# Binding a LuxR-type regulator, edit by edit

A tyrosine, set beside a glycine on one of the target's helices, is the most distinctive residue of this site, which also offers threonines, charged side chains and a loop with aromatic rings. The target is a LuxR C-terminal-related transcriptional regulator from Kineosporia, and the binder is a 93-residue minibinder. All structures and outcomes here are computed, not measured.

Target sequence: MTTDTAARLEEVRHTFARLRCQAGATSDPEQKDRLHRMSAKLLEGAPPVAKSSFYPQHLTGREIDVLAVVGVGATNNEAAQRLGVSTETVKGYLRTAMHKLQATNRYSAVQSARRLRLIP

Starting binder: MSEEENLDEEELEMFKVIKYEGDFLMEKPSDRRKGIKLVRMIKEGKSREELLKEARKIVEEVIKDRPELGEMYEDSIENLNWAVDYILERRKQ

Structure prediction before any mutation:
Amino acid sequence: MTTDTAARLEEVRHTFARLRCQAGATSDPEQKDRLHRMSAKLLEGAPPVAKSSFYPQHLTGREIDVLAVVGVGATNNEAAQRLGVSTETVKGYLRTAMHKLQATNRYSAVQSARRLRLIP
Amino acid sequence: MSEEENLDEEELEMFKVIKYEGDFLMEKPSDRRKGIKLVRMIKEGKSREELLKEARKIVEEVIKDRPELGEMYEDSIENLNWAVDYILERRKQ
């Protein structure tokens, strides 16, 4: 991967996380939906060759939000601040996401979510 | 020893979905019994509306006992609702 390509991917990941955080802070359903649609465009590309054959890959919006923010290097405390929830709630979302992704740690969970095109 | 051991194969498959989506909601034995009740309601042919009402009740009861999880209320509802809909869709096949 070239340095320019790596920098662009980093921008995409930060932009996705920002849009997810903005959607979470928005109470207007139409605005929230528009922000989610904008973030979804950052996932455009070929889906994984094989969808997971283990249990369906359903994550809630907040589970995706936490993975997106952690995926750009946020600590649990920083993720809590950005998402407007407690650190305990961030841990809860991460635990559930890791369980659903069958990941043993947050790094594996982020990598699994990227493979599944749930986050960039 | 657990209520899970008394489930038939169909009930067990449904309960695995509920446990998977429920995660912390199905952590304590008393909470798993609520999930098993939901499985039985699905098997009995309760309407989707009745099932989603029961799922909400489960989340409310679990969070009442564990108020530190209160911020996860809406996501917990979404997870159990998704599990119910997934099971209902599979039973149509």

Each design makes one edit to the binder, starting from the best design so far, and is compared with it.

## E78S

Binder E78, in helix 4, rests against target T60. What happens to binding in the E78S design?

Result: It is predicted to go down. No reliable pose emerges, but serine may be too short to cover the threonine.

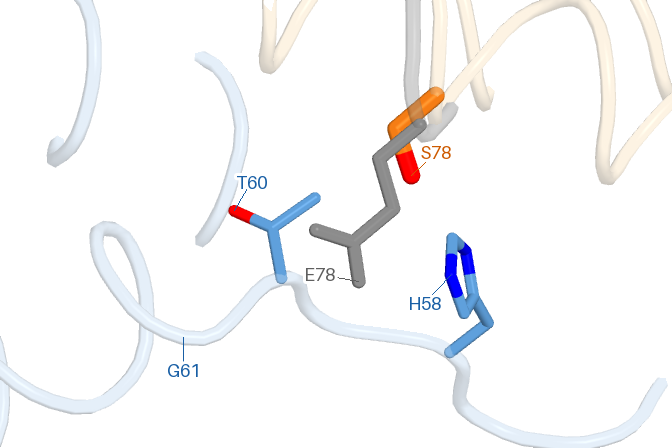
E78S near target H58, T60 and G61, with the old side chain gray, the new one orange and target residues blue. Throughout, dashed lines are the polar contacts of just the one model drawn; the discussion ignores those that don't recur across predictions.

## M72D

Binder M72, in helix 4, lies against target G92 and Y93. Is binding impaired by M72D?

Result: Yes, severely, in the prediction. The binder's placement becomes uncertain. Glycine leaves room for a nonpolar neighbor, and burying a charged aspartate there is probably costly.

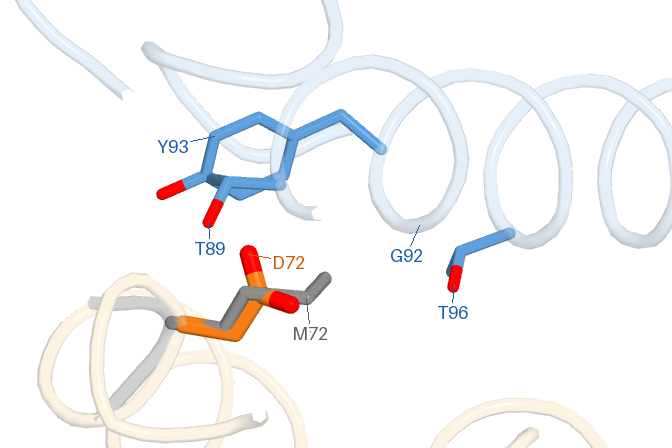
M72D, overlaid on the earlier design's pose, with target T89, G92, Y93 and T96.

## D75E

Binder D75, in helix 4, hydrogen-bonds to target T60, touches R62 and Y93, and sits near the like-charged E63. Is D75E bad news for binding?

Result: Yes, the prediction is very bad news. No dependable pose is found. Since the charge is unchanged, the extra length is the likely problem.

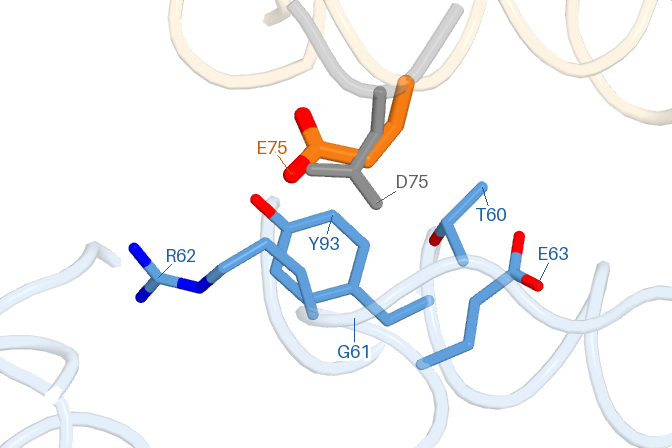
D75E with target T60, R62, E63 and Y93.

## E21I

Binder E21, in helix 1, touches target Y55, hydrogen-bonds to H58 and forms a salt bridge with K100. What happens to binding with E21I?

Result: Predicted binding goes up, and E21I is carried forward. Isoleucine only grazes target T96 and K100, and binder D23 loses its hold on target T96. These contacts do not explain the gain, though isoleucine may be easier than glutamate to shield from water.

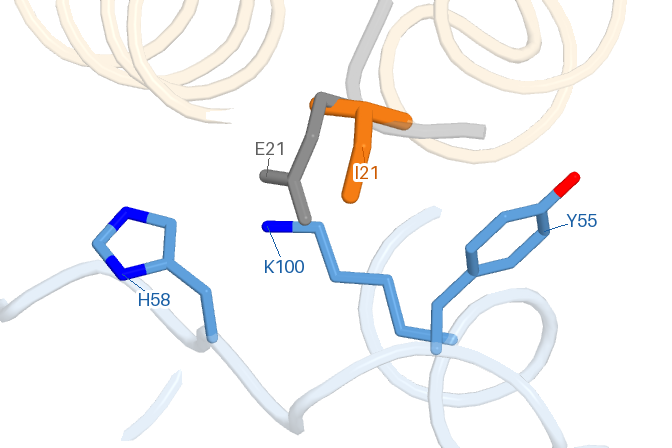
E21I with target Y55, H58 and K100.

## E71W

Binder E71, in helix 4, touches target V85 and T89 and hydrogen-bonds to S86 and T89, while its backbone bonds to target Y93. Is binding impaired by E71W?

Result: Yes, it is predicted to weaken. Tryptophan keeps the backbone bond and settles on target G92 and Y93, which binder M72 no longer touches. Losing the bonds to target S86 and T89 probably outweighs the new packing.

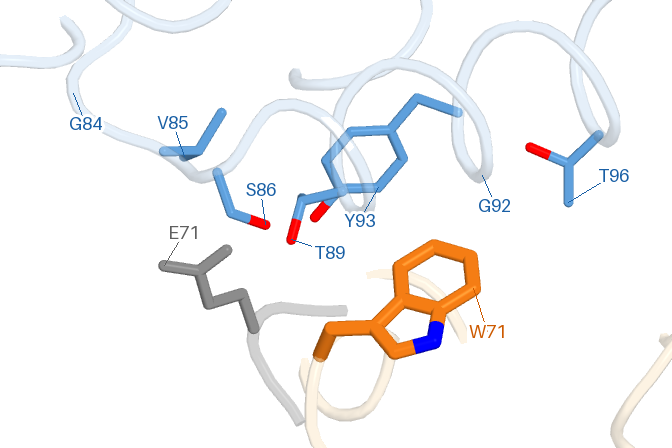
E71W with target V85, S86, T89, G92 and Y93.

## E71L

Binder E71 bonds to both the backbone and the side chain of target S86, as well as to T89. Would E71L be bad news for binding?

Result: Yes, a large loss is predicted, with no trustworthy pose. Leucine's side chain cannot accept hydrogen bonds, which likely leaves those target groups without a partner.

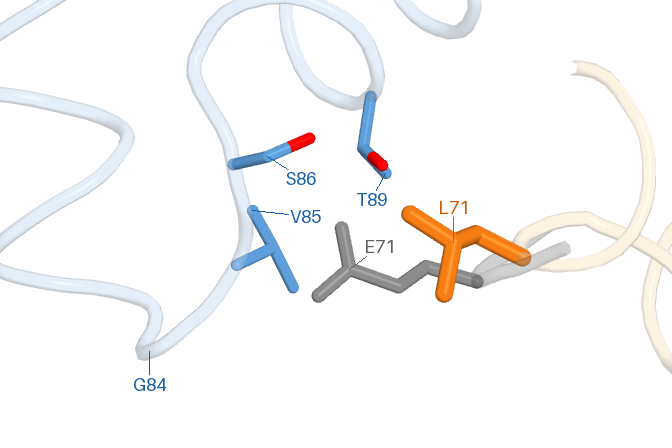
E71L with target G84, V85, S86 and T89.

## W82N

Binder W82, in helix 4, covers target P56 and H58. What happens to binding in the W82N design?

Result: It is expected to go down. Asparagine still reaches target H58 but not P56, and binder D75 loses touch with target R62. A broad aromatic face probably suits the proline ring better than a small amide does.

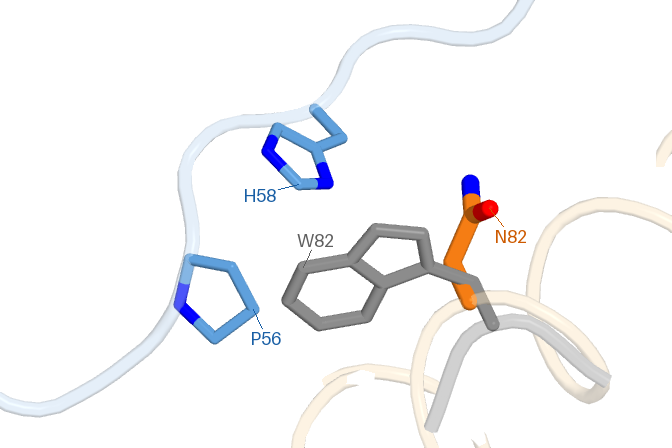
W82N with target P56 and H58.

## D75K

Binder D75 sits among target T60, R62 and Y93, close to the acidic E63. Is binding impaired by D75K?

Result: Yes, modelled binding falls sharply, and the binder cannot be placed with confidence. Although lysine could in principle pair with target E63, it is probably too long for this spot, and target R62 may repel it.

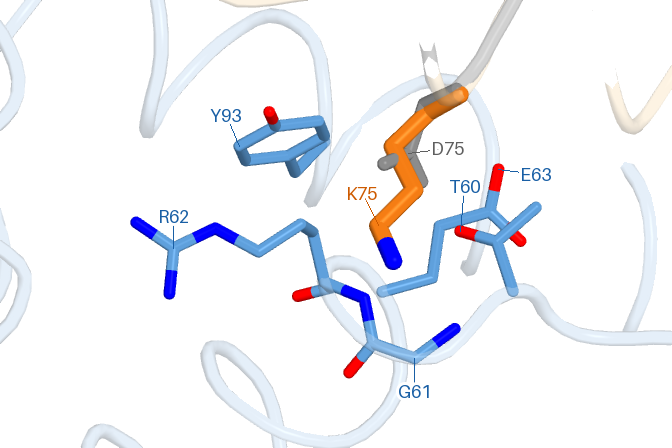
D75K, overlaid on the earlier design's pose, with target T60, R62, E63 and Y93.

## D75G

Binder D75 hydrogen-bonds to target T60 but brings its negative charge near target E63. Is D75G, which removes the side chain, bad news for binding?

Result: Yes, predicted binding is far weaker, and the pose is unresolved. Glycine offers no side-chain bond and may loosen the helix. With glutamate and lysine also losing, the position appears to need aspartate's short, polar reach.

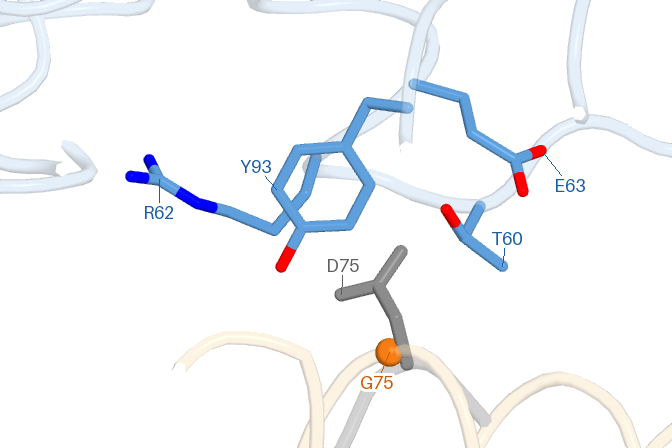
D75G with target T60, R62, E63 and Y93.

## Y20R

Binder Y20, in helix 1, touches target Y55 and K100 and hydrogen-bonds to the K100 backbone, while its own backbone bonds to target H99. What happens to binding with Y20R?

Result: It is predicted to go up, and Y20R joins E21I. Arginine keeps the packing, bonds to the backbones of target H99 and K100, and adds a bond to Q102. Elsewhere, binder D75 is no longer close to target E63. The long side chain likely helps by delivering hydrogen-bond donors to the end of a target helix.

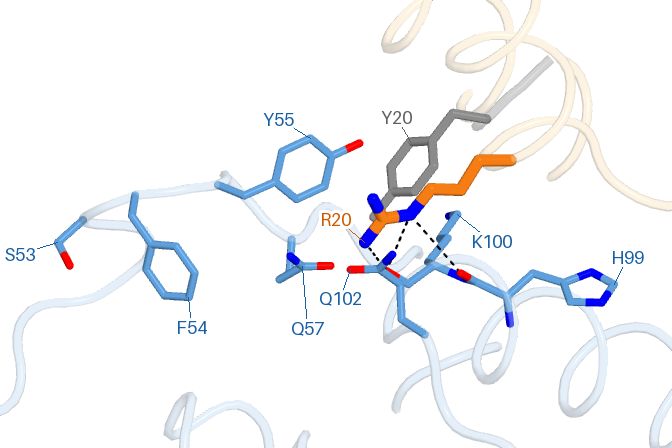
Y20R with target Y55, H99, K100 and Q102.

## R20L

Binder R20 now lies along target Y55 and hydrogen-bonds to H99, K100 and Q102. Is binding impaired by R20L?

Result: Yes, according to the prediction. Leucine touches target Y55 and H99 but makes none of those bonds, which suggests that nonpolar contact alone cannot replace them.

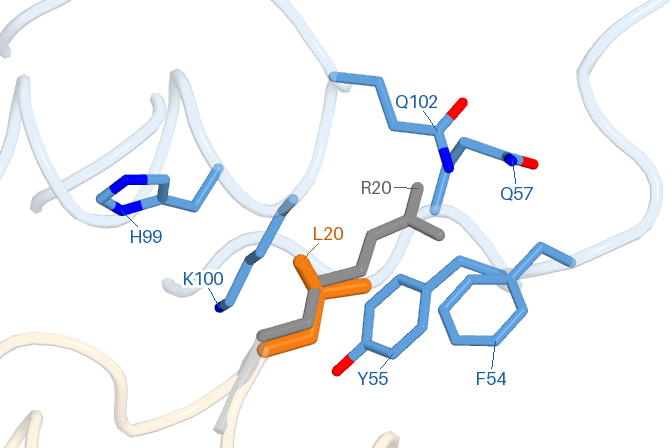
R20L with target Y55, H99, K100 and Q102.

## D23G

Binder D23, in a loop, forms a salt bridge with target R95 and a hydrogen bond with H99. Is D23G bad news for binding?

Result: No, the prediction is good news, and D23G is kept. Glycine merely brushes target T96 and H99, and binder E71 loses its backbone bond to target Y93. However, the backbone of binder F24 now bonds to target T96, and binder E68 and L69 reach target E88. A more pliable loop may let the binder settle more favorably.

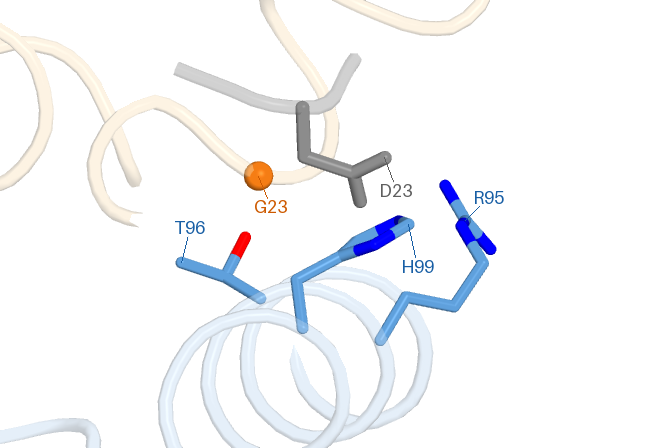
D23G with target R95, T96 and H99.

## G22I

Binder G22, at the end of helix 1, has no lasting contact with the target. What happens to binding in the G22I design?

Result: Computed binding goes down. Isoleucine finds no steady partner either. Binder K19 and F24 gain contacts, but the F24 backbone bond to target T96 and the packing on target E88 disappear. The added bulk may reshape the adjoining loop.

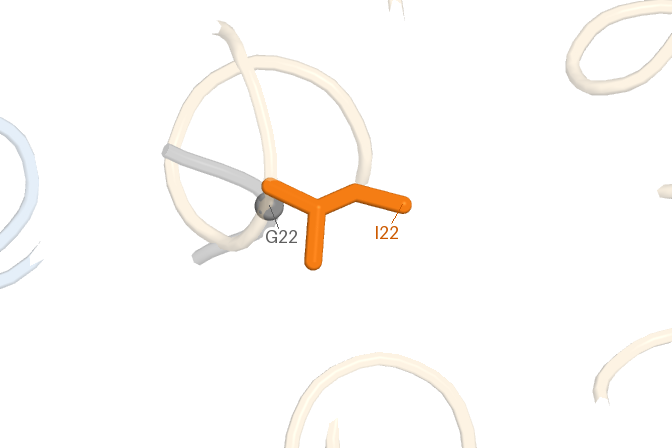
G22I, with no target residue close enough to draw.

## E68D

Binder E68, in a loop, leans on target E88. Is binding impaired by E68D?

Result: No, it is predicted to stay about the same, and the best design so far keeps E68. Aspartate sits near the like-charged target E88 without the earlier packing, so that contact probably matters little.

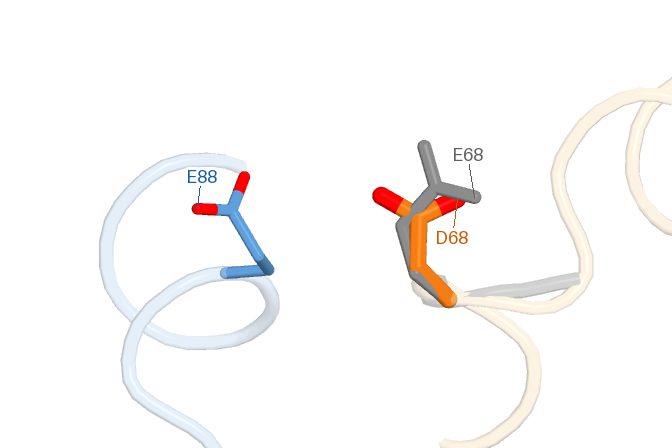
E68D with target E88.

## E71W alongside Y20R and D23G

In the best design so far, binder E71 still touches target V85 and bonds to S86 and T89. Is E71W bad news for binding in this setting?

Result: Yes, the predicted loss is large. Tryptophan lies on target T89, G92 and Y93 without glutamate's hydrogen bonds, and binder F24 loses its backbone bond to target T96. Again, bulk seems a poor substitute for polar pairing.

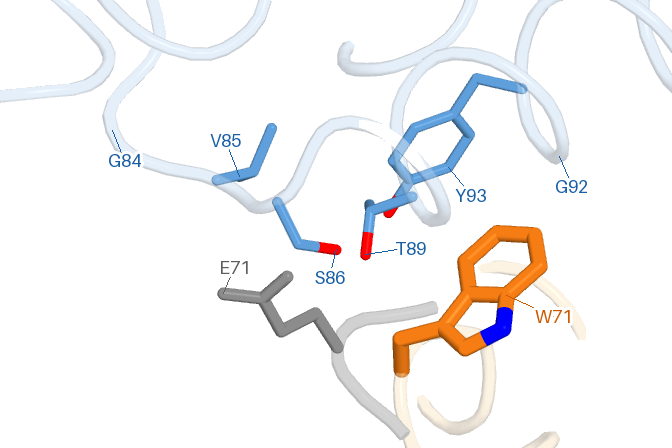
E71W with target S86, T89, G92 and Y93.

## E71N

Binder E71 extends its carboxylate to target S86 and T89. What happens to binding with E71N?

Result: It is expected to go down. Asparagine makes only a bond from its backbone to target Y93. Though polar, it is uncharged and probably too short to reach glutamate's partners.

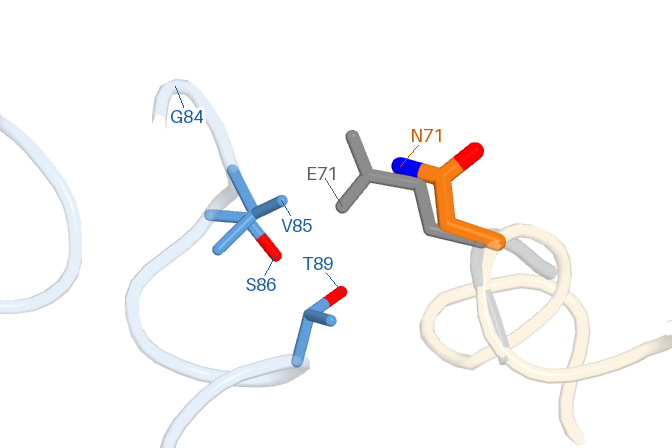
E71N with target G84, V85, S86 and T89.

## E27R

Binder E27, in a loop, forms a salt bridge with target R95. Is binding impaired by E27R?

Result: Yes, modelled binding weakens. Arginine makes no stable target contact, and binder F24 loses its bond to target T96. Replacing an attraction to target R95 with a like charge is the likely cause.

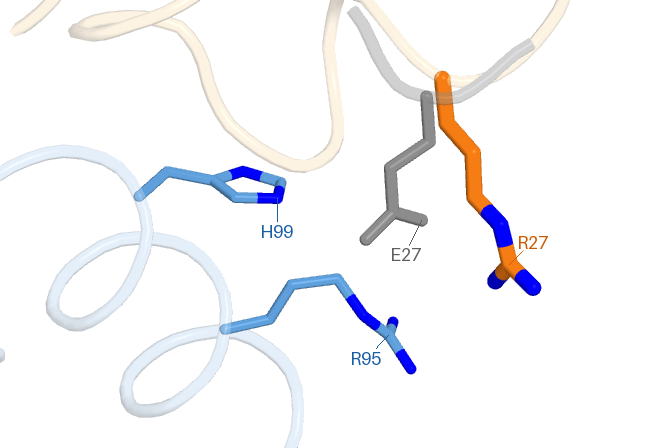
E27R with target R95 and H99.

## E71I

Binder E71 pairs its hydrogen bonds with packing against target V85 and T89. Would E71I be bad news for binding?

Result: Yes, predicted binding drops steeply. Isoleucine touches only target T89. As with the other replacements here, the missing bonds to target S86 and T89 probably account for the loss.

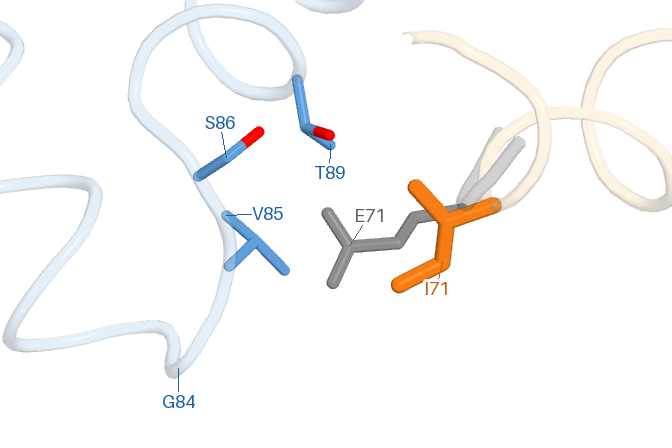
E71I with target G84, V85, S86 and T89.

## Which design ranks highest?

The best design carries E21I, Y20R and D23G. It is predicted to bind far better than the start, and its interface is modelled with confidence.

Final binder: MSEEENLDEEELEMFKVIKRIGGFLMEKPSDRRKGIKLVRMIKEGKSREELLKEARKIVEEVIKDRPELGEMYEDSIENLNWAVDYILERRKQ

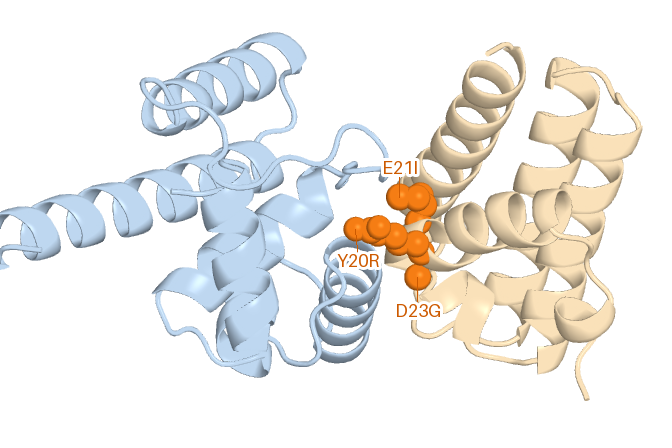
The final complex, with the target pale blue, the binder pale orange and the side chains that differ from the start as orange spheres.

## What does this target want from a binder?

The predictions favor a closely matched helix 4. Binder position 71 wants a glutamate that reaches target S86 and T89, position 72 a nonpolar side chain such as methionine over target G92 and Y93, and position 75 a short aspartate bonded to target T60 and Y93. The largest predicted losses fall at these positions. Further along, binder E78 against target H58 and T60 and binder W82 over target P56 both outperform the smaller residues tried.

Elsewhere, the predictions favor a long hydrogen-bond donor at binder position 20, directed toward target K100 and Q102, and isoleucine over glutamate at binder position 21. They also favor glycines at binder positions 22 and 23 and an acid at 27 facing target R95.

They argue against nonpolar or shortened side chains at binder position 71, aspartate at 72, lengthening or removing the side chain at 75, leucine at 20, bulk at 22 and a positive charge at 27. Salt bridges need judging individually: designs that give up those of binder E21 and D23 rank higher, while reversing the charge of E27 ranks lower.